The starting design is a nanobody modelled against an SCP2 domain-containing protein, with all three of its CDR loops touching the target. Every structure and binding effect described here comes from computation, and none has been measured.

Target sequence: MTSVADAVQAMKAKFNPAAAAGLDLVFGFRIDDTKNFSLIVKDSTCELKEGENPDAQVTLVMDGETLQGIVSGETDGMQAFMGGKLRAEGDMMLAMKLSELFPA

Starting nanobody: EVQLVESGGGVVQPGGSLRLSCAASGFSVSAASMYWYRQAAGIERELIASIQIFFSIRYVDSVKGRFTISRDNSENTMYLQMNSLRAEDTGLYYCTARALVLVNRYEATVDEYWGQGTLVTVSS

The two are predicted to dock like this:
Amino acid sequence: MTSVADAVQAMKAKFNPAAAAGLDLVFGFRIDDTKNFSLIVKDSTCELKEGENPDAQVTLVMDGETLQGIVSGETDGMQAFMGGKLRAEGDMMLAMKLSELFPA
Amino acid sequence: EVQLVESGGGVVQPGGSLRLSCAASGFSVSAASMYWYRQAAGIERELIASIQIFFSIRYVDSVKGRFTISRDNSENTMYLQMNSLRAEDTGLYYCTARALVLVNRYEATVDEYWGQGTLVTVSS
């Protein structure tokens, strides 16, 4: 698996089913402008799907280096957001849900 | 109005334990990256632990394996469990937060908040 795919798998592994009750959400990820993944949260489960997902209600956009650093803890995610290295396109209220669904 | 209130500091013997609390109001701890800083006399504040909004926890090497950062969303509180305390852990411990604040449904800014600190003294 690529280092981007490994980082997304590590993120999926943090899924908290208890926080997902009653949710039906799709989170998109666009990495290095060309690599697309989605996390599909439904029925208190989380599925990782490769490729673009038109159902994504919010998409996180960053380069692969930023993603790897955020997942490893080497990059401060809030600093990346303030500096434009991490962007959110779409529903920002749903983007904030990500922290509850995939806690540190 | 936003507040961060630290508690749990005190005097403890070397090898002992303390649990620091950082109670937040005015924002959700789940929508923030939160940090513990420590300041010993005559030294700049140092970041010692963080719990990121996005997926990760980080510690400086000097506290790894001894300190544990955590957060309880239902109590809107961050904790620092400090075990195997040493004299060099003495200092004023601050919690801080960088919180996402919605401008509208599609846009957010980041606000930064600081607590006043809680004193930890490790001495025999």
């Amino acid at each position: 698996m690529t280092s981007v795919a490994d980082a997304v798998q590590a993120m999926k592994a943090k899924f908290n089913p208890a926080a997902a009750a009653g949710l039906d959400l799709v989170f998109g990820f666009r990495i290095d402008d060309t690599k697309n993944f989605s996390l599909i949260v439904k029925d208190s489960t989380c599925e990782l799907k490769e490729g673009e997902n038109p159902d994504a209600q919010v998409t996180l956009v960053m380069d692969g280096e930023t993603l790897q650093g955020i997942v490893s803890g080497e990059t401060d995610g809030m600093q990346a957001f303030m500096g434009g290295k991490l962007r959110a396109e779409g529903d920002m209220m749903l983007a904030m849900k990500l922290s509850e669904l995939f806690p540190a | 109005e936003v507040q961060l209130v630290e508690s749990g500091g005190g005097v403890v013997q070397p090898g002992g334990s303390l649990r620091l609390s950082c109670a937040a109001s005015g924002f959700s701890v789940s929508a923030a990256s939160m940090y513990w800083y420590r300041q010993a006399a005559g030294i700049e504040r140092e970041l010692i632990a963080s719990i990121q909004i996005f997926f990760s926890i980080r510690y400086v090497d000097s506290v790894k394996g001894r300190f544990t950062i955590s957060r309880d969303n239902s109590e809107n509180t961050m904790y620092l469990q400090m075990n195997s305390l040493r004299a060099e852990d003495t200092g004023l411990y601050y919690c801080t937060a960088r919180a996402l604040v919605l401008v509208n449904r599609y846009e957010a800014t980041v606000d930064e908040y600081w607590g006043q600190g809680t004193l930890v003294t490790v001495s025999s």

Residues are numbered sequentially along each chain, without an antibody numbering scheme. The binder's CDR3 lays L100, L102 and V110 across a methionine-rich patch formed by target M78, F81, M82, M92, M93 and M96. At its edges, binder R98 and R105 form salt bridges with target D76 and D91, respectively. CDR2 reaches toward target M11, I70 and the C-terminal tail, while CDR1 adds hydrogen bonds. Each mutant is built on the running best and compared with it, beginning with this design.

The first mutant, L100→K in CDR3, gives a large predicted loss. Leucine rests against target M78, F81 and M96, whereas the lysine version has no reliable placement on the target. A likely reason is the cost of pushing a charge into such an oily patch.

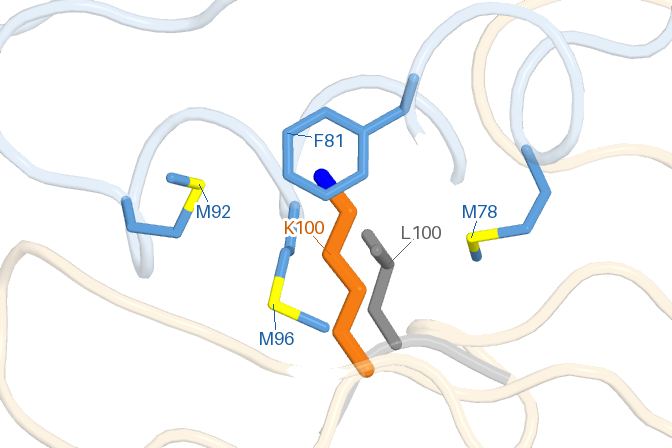
L100→K beside target M78, F81, M92 and M96, with the old side chain in gray, the new one in orange and target residues in blue. Each close-up shows one of several predicted models, with close polar atoms joined by dashes; a bond that most other predictions lack is treated as absent in the text.

With F55→L in CDR2, computed binding goes down. Phenylalanine touches target M11, K14, I70 and F102, and its backbone hydrogen-bonds to K14. Leucine keeps M11 and F102 and picks up P103, but lets go of K14 and I70. Being hydrophobic is apparently not enough here.

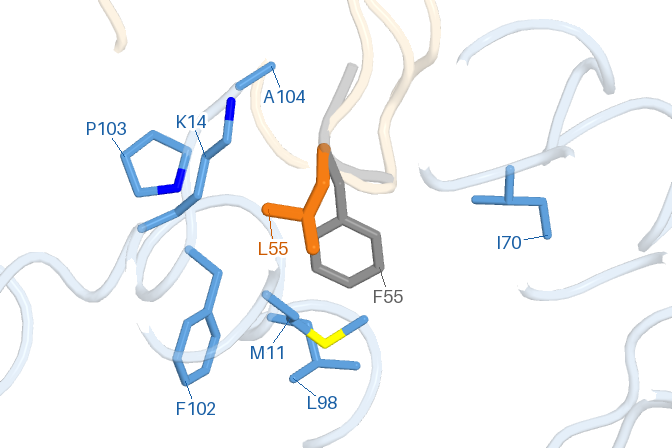
F55→L among target M11, K14, I70, F102 and P103.

L100→V makes the modelled interaction weaker. Valine still meets target M78 and M96 but falls short of F81, and a new contact between binder F54 and target L98 does not compensate. This suggests that position 100 needs reach as well as a nonpolar surface.

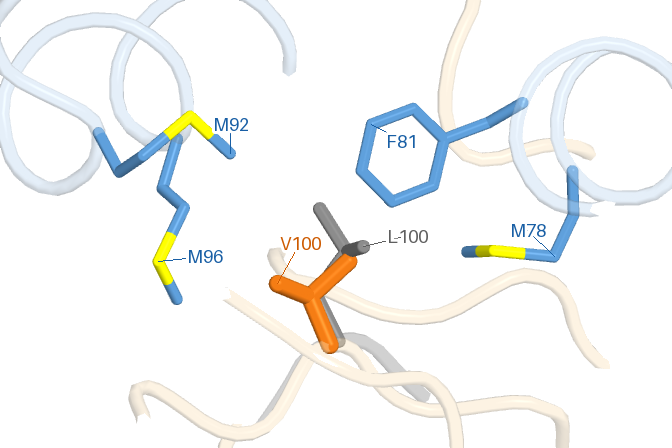
L100→V with target M78, F81, M92 and M96.

Q52→D in CDR2 leaves computed binding about level. Glutamine lies against target D76 and hydrogen-bonds to the backbone of G77. Aspartate bonds to the backbone of both G77 and M78, but brings a negative charge close to D76. Binder S33 gains contact with target M78, while binder R98 loses its salt bridge and S56 its bond to target I70. The effects may roughly cancel, and the change is not kept.

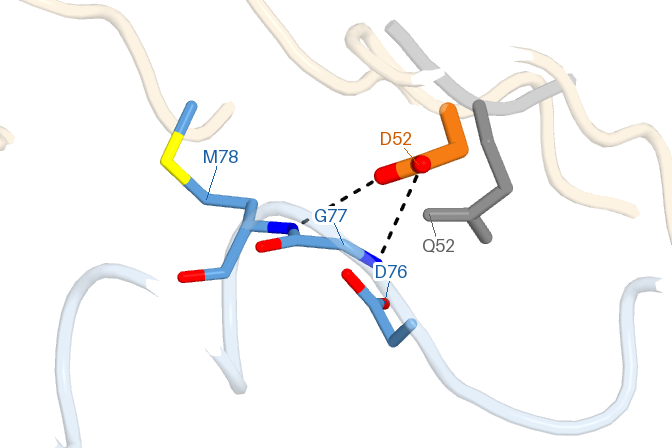
Q52→D next to target D76, G77 and M78.

For L100→R, the predicted effect is strongly negative. As with lysine, no dependable bound structure emerges. Arginine is long enough to span leucine's place against target M78, F81 and M96, so its charged tip is the more probable problem.

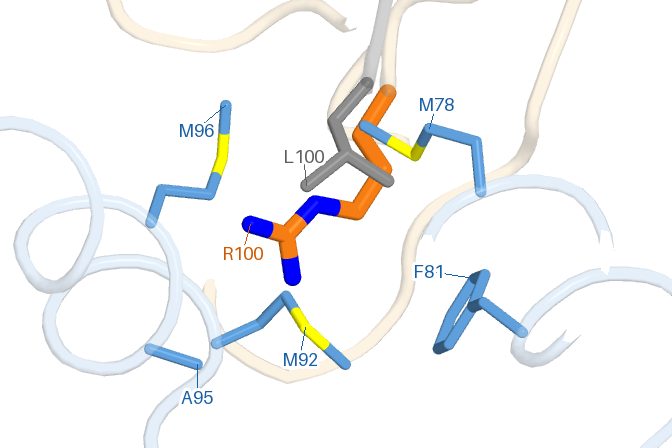
L100→R with target M78, F81, M92, A95 and M96.

The CDR3 mutant V110→I is inferior by the score. Both side chains touch target M78, F81 and M82, so the contacts do not explain the drop. Perhaps the extra carbon crowds an already snug fit.

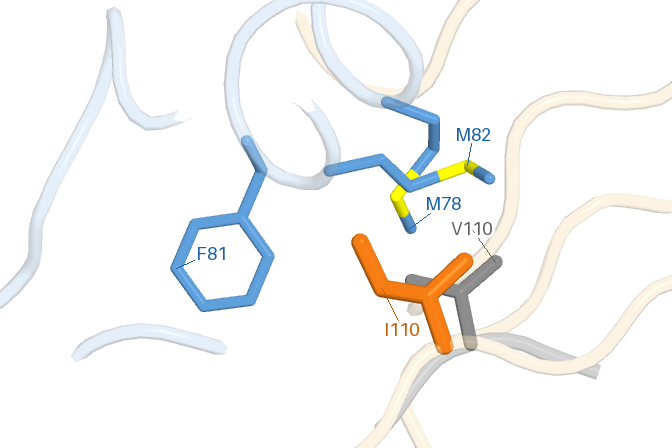
V110→I against target M78, F81 and M82.

S56→E in CDR2 sends computed binding sharply down. Serine hydrogen-bonds to the backbone of target I70. Glutamate trades this for a salt bridge with target K14 and contact with V71, S72 and G73. Binder S33 and Q52 also find new contacts, while R98 loses its hydrogen bond to target Q79. A new salt bridge is no guarantee of improvement, and a small hydroxyl seems better suited to this stretch of backbone.

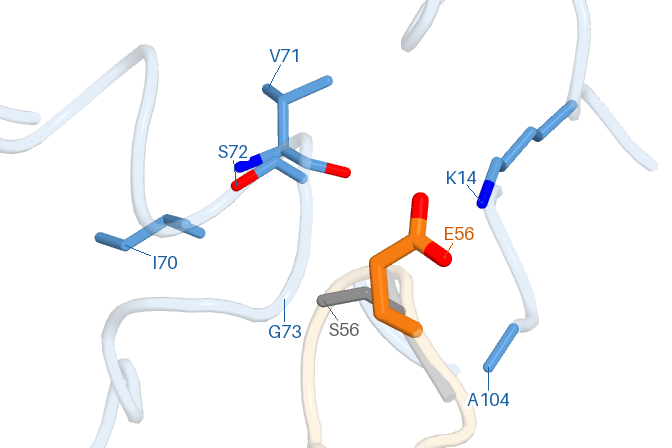
S56→E near target K14, I70, V71, S72 and G73.

R98→P in CDR3 brings a large predicted loss. Arginine pairs with target D76, leans on M78 and hydrogen-bonds to Q79. The proline mutant cannot be positioned with confidence. Its ring offers neither a charge nor a hydrogen-bond donor, and it may also distort the base of the loop.

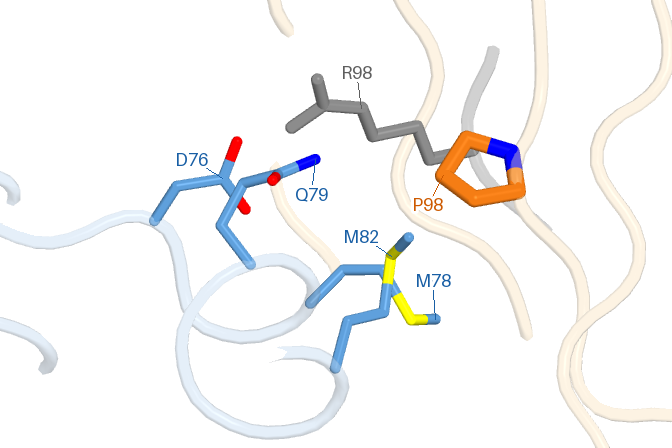
R98→P with target D76, M78, Q79 and M82.

After S33→V in CDR1, the modelled interaction gets much weaker. Serine only grazes target M78, and valine makes fuller contact. Elsewhere, however, binder S30 loses its backbone hydrogen bond to target S99, and binder F55 and I57 come away from target I70 and A104, respectively. The added bulk may nudge the neighbouring loops out of position.

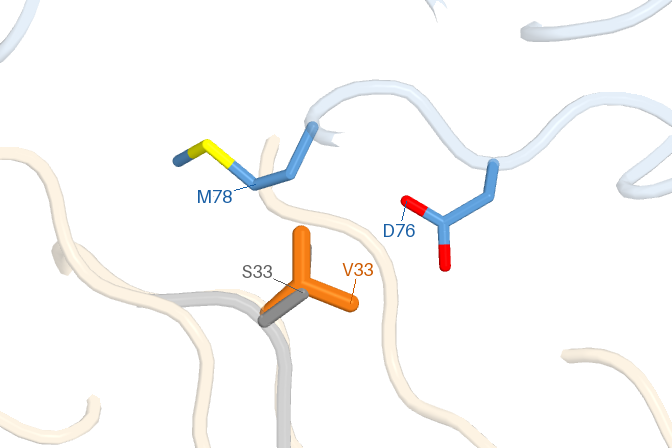
S33→V beside target D76 and M78.

The predicted effect of L102→V in CDR3 is negative. Valine touches target M92, M93 and M96 just as leucine does, leaving no obvious cause in the contacts. The shorter side chain may fill the space among these flexible methionines less completely.

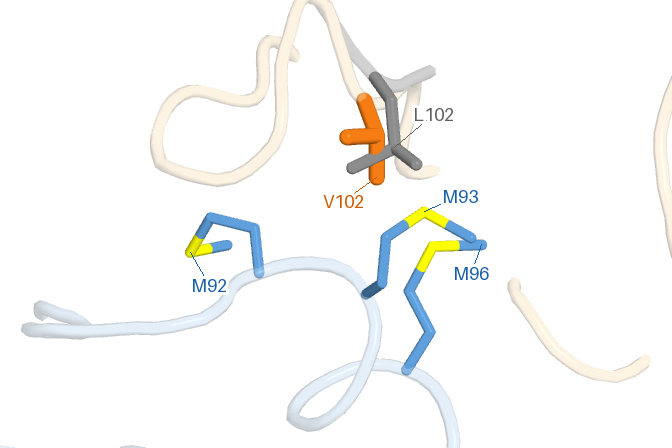
L102→V among target M92, M93 and M96.

F55→V gives a predicted gain and becomes the running best. Valine keeps target M11, gives up K14 and I70, and touches V71. The ring's packing against target F102 is replaced by a backbone-to-backbone hydrogen bond, and binder I51 now meets target A104. Since leucine fared worse, simply removing the ring is an unlikely explanation. Valine branches at its beta carbon, right beside the backbone, which may favor an extended shape that pairs with the target's tail.

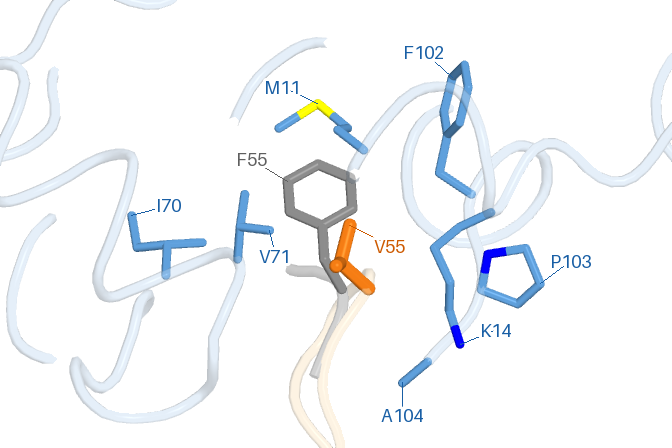
F55→V with target M11, K14, I70, V71, F102 and A104.

On this new background, Y35→F in CDR1 is far inferior by the score. Tyrosine lies against target D76 and hydrogen-bonds to it, while phenylalanine hardly reaches it. Binder A31 and S33 gain contacts, but Q52 loses its bond to target G77, and the newly won links to target F102 and A104 disappear. The hydroxyl appears to help hold the wider interface in register.

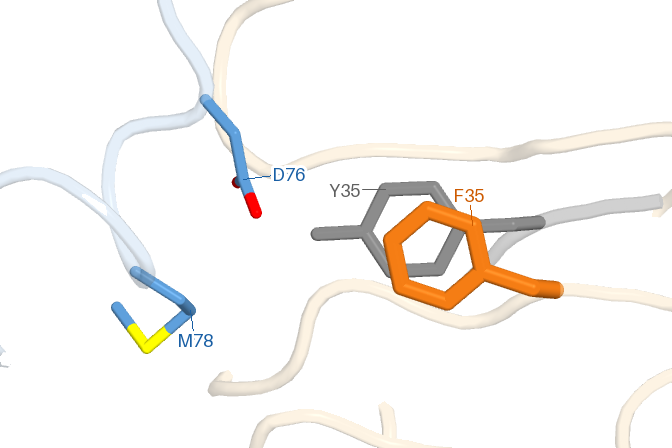
Y35→F next to target D76 and M78.

Computed binding falls steeply with R58→K in CDR2. In the running best, arginine forms a salt bridge with target E74. Lysine carries the same charge but only brushes G73 and E74, and binder S56 loses hydrogen bonds to the backbone of target V71 and G73. Even a conservative change can unsettle a neighbour.

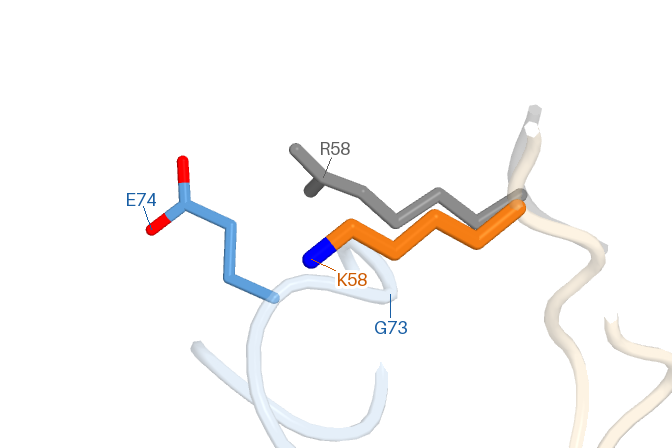
R58→K near target G73 and E74.

R58→M makes the modelled interaction stronger, and it is carried forward alongside F55→V. Methionine also gives up the salt bridge to target E74 and merely skims G73, so its own contacts do not account for the gain. The result does suggest that the missing salt bridge alone cannot explain lysine's loss. The disturbance of binder S56, not seen with methionine, may matter more.

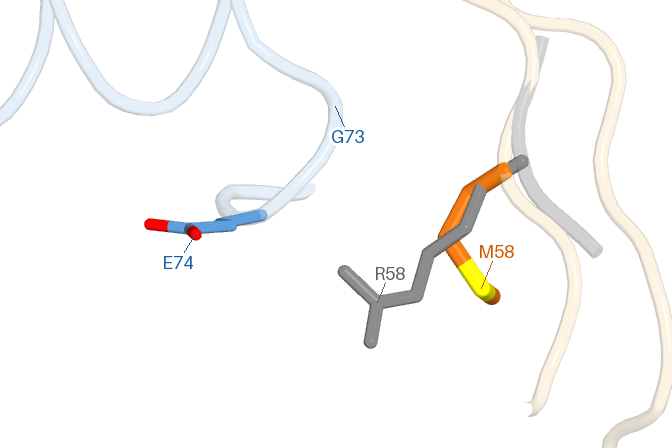
R58→M near target G73 and E74.

Y106→V in CDR3 has a strongly negative predicted effect. Tyrosine covers target G90 and D91, whereas valine makes only glancing contact with G90 and M92. New contacts from binder I53 to target S99 and from binder L102 to target M93 do not make up the difference. A broad ring probably suits the exposed backbone around a glycine.

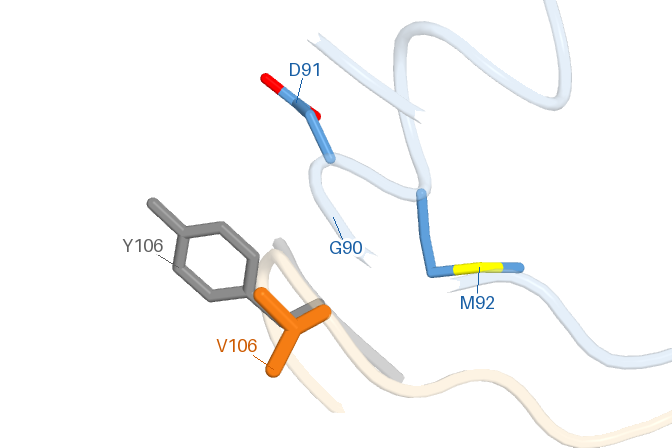
Y106→V with target G90, D91 and M92.

With V55→I, computed binding is essentially unchanged, so valine stays. Isoleucine retains the contacts with target M11 and V71 and the backbone bond to F102, and it adds K14. Binder R105 gains a backbone bond to target M93, while binder F54 loses touch with target M11. Isoleucine is also beta-branched, which supports the idea that branching counts here.

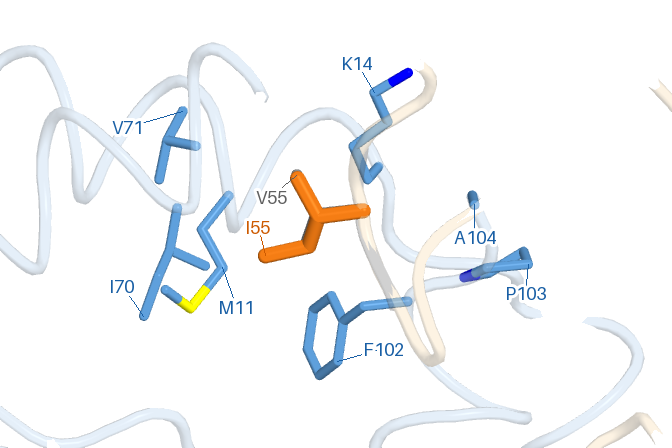
V55→I among target M11, K14, V71 and F102.

Q52→D, now made on the design carrying F55→V + R58→M, produces a large predicted loss. Glutamine still lies against target D76 and bonds to the G77 backbone, but this time the aspartate mutant yields no trustworthy binding arrangement. The altered CDR2 may be less able to absorb repulsion from D76. A change that is neutral in one background can be costly in another.

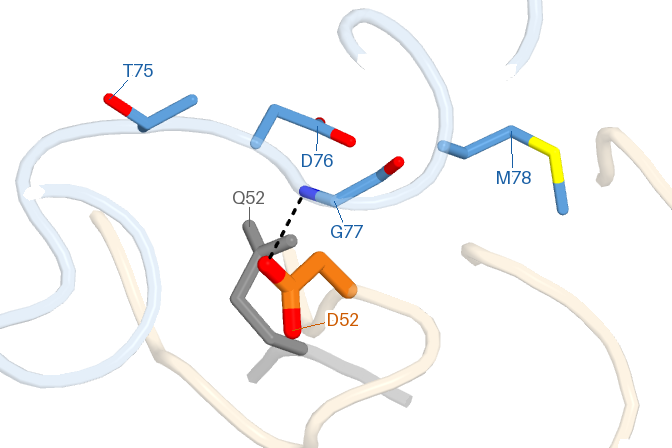
Q52→D with target T75, D76, G77 and M78.

The overall best design is F55→V + R58→M. It is far superior to the start by the score, and its interface is predicted with confidence.

Final nanobody: EVQLVESGGGVVQPGGSLRLSCAASGFSVSAASMYWYRQAAGIERELIASIQIFVSIMYVDSVKGRFTISRDNSENTMYLQMNSLRAEDTGLYYCTARALVLVNRYEATVDEYWGQGTLVTVSS

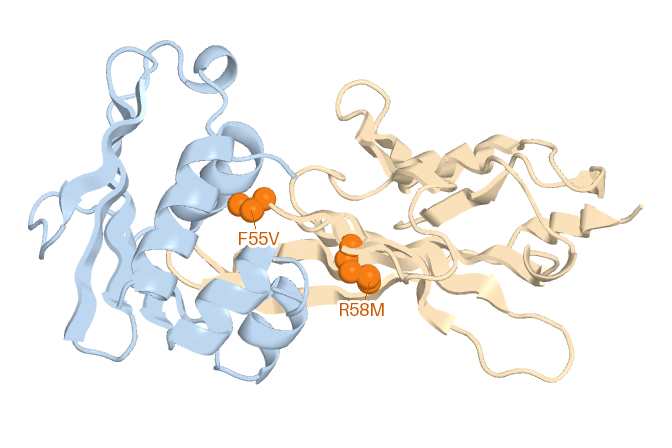
The whole final complex, with the target in pale blue, the binder in pale orange and the changed side chains, V55 and M58, as orange spheres.

Against this target, the predictions favor closely fitted nonpolar side chains on the methionine-rich patch: leucine at binder positions 100 and 102, and valine at 110. Around target D76 they favor binder Y35, Q52 and R98, which supply a hydroxyl, a neutral amide and a positive charge. On the target's G90 and D91 loop they favor the ring of binder Y106, beside the R105 salt bridge, whose contribution is untested. In CDR2 they prefer valine or isoleucine at 55, with a backbone bond to target F102, along with serine at 56 and methionine at 58.

The changes to avoid, by the same predictions, are a positive charge at 100, shorter side chains at 100 or 102, and extra bulk at 33 or 110. So are leucine at 55, lysine at 58, proline at 98, and removal of the Y35 hydroxyl or the Y106 ring. Acidic side chains look unpromising too: glutamate at 56 is strongly disfavored, and aspartate at 52 is neutral at best.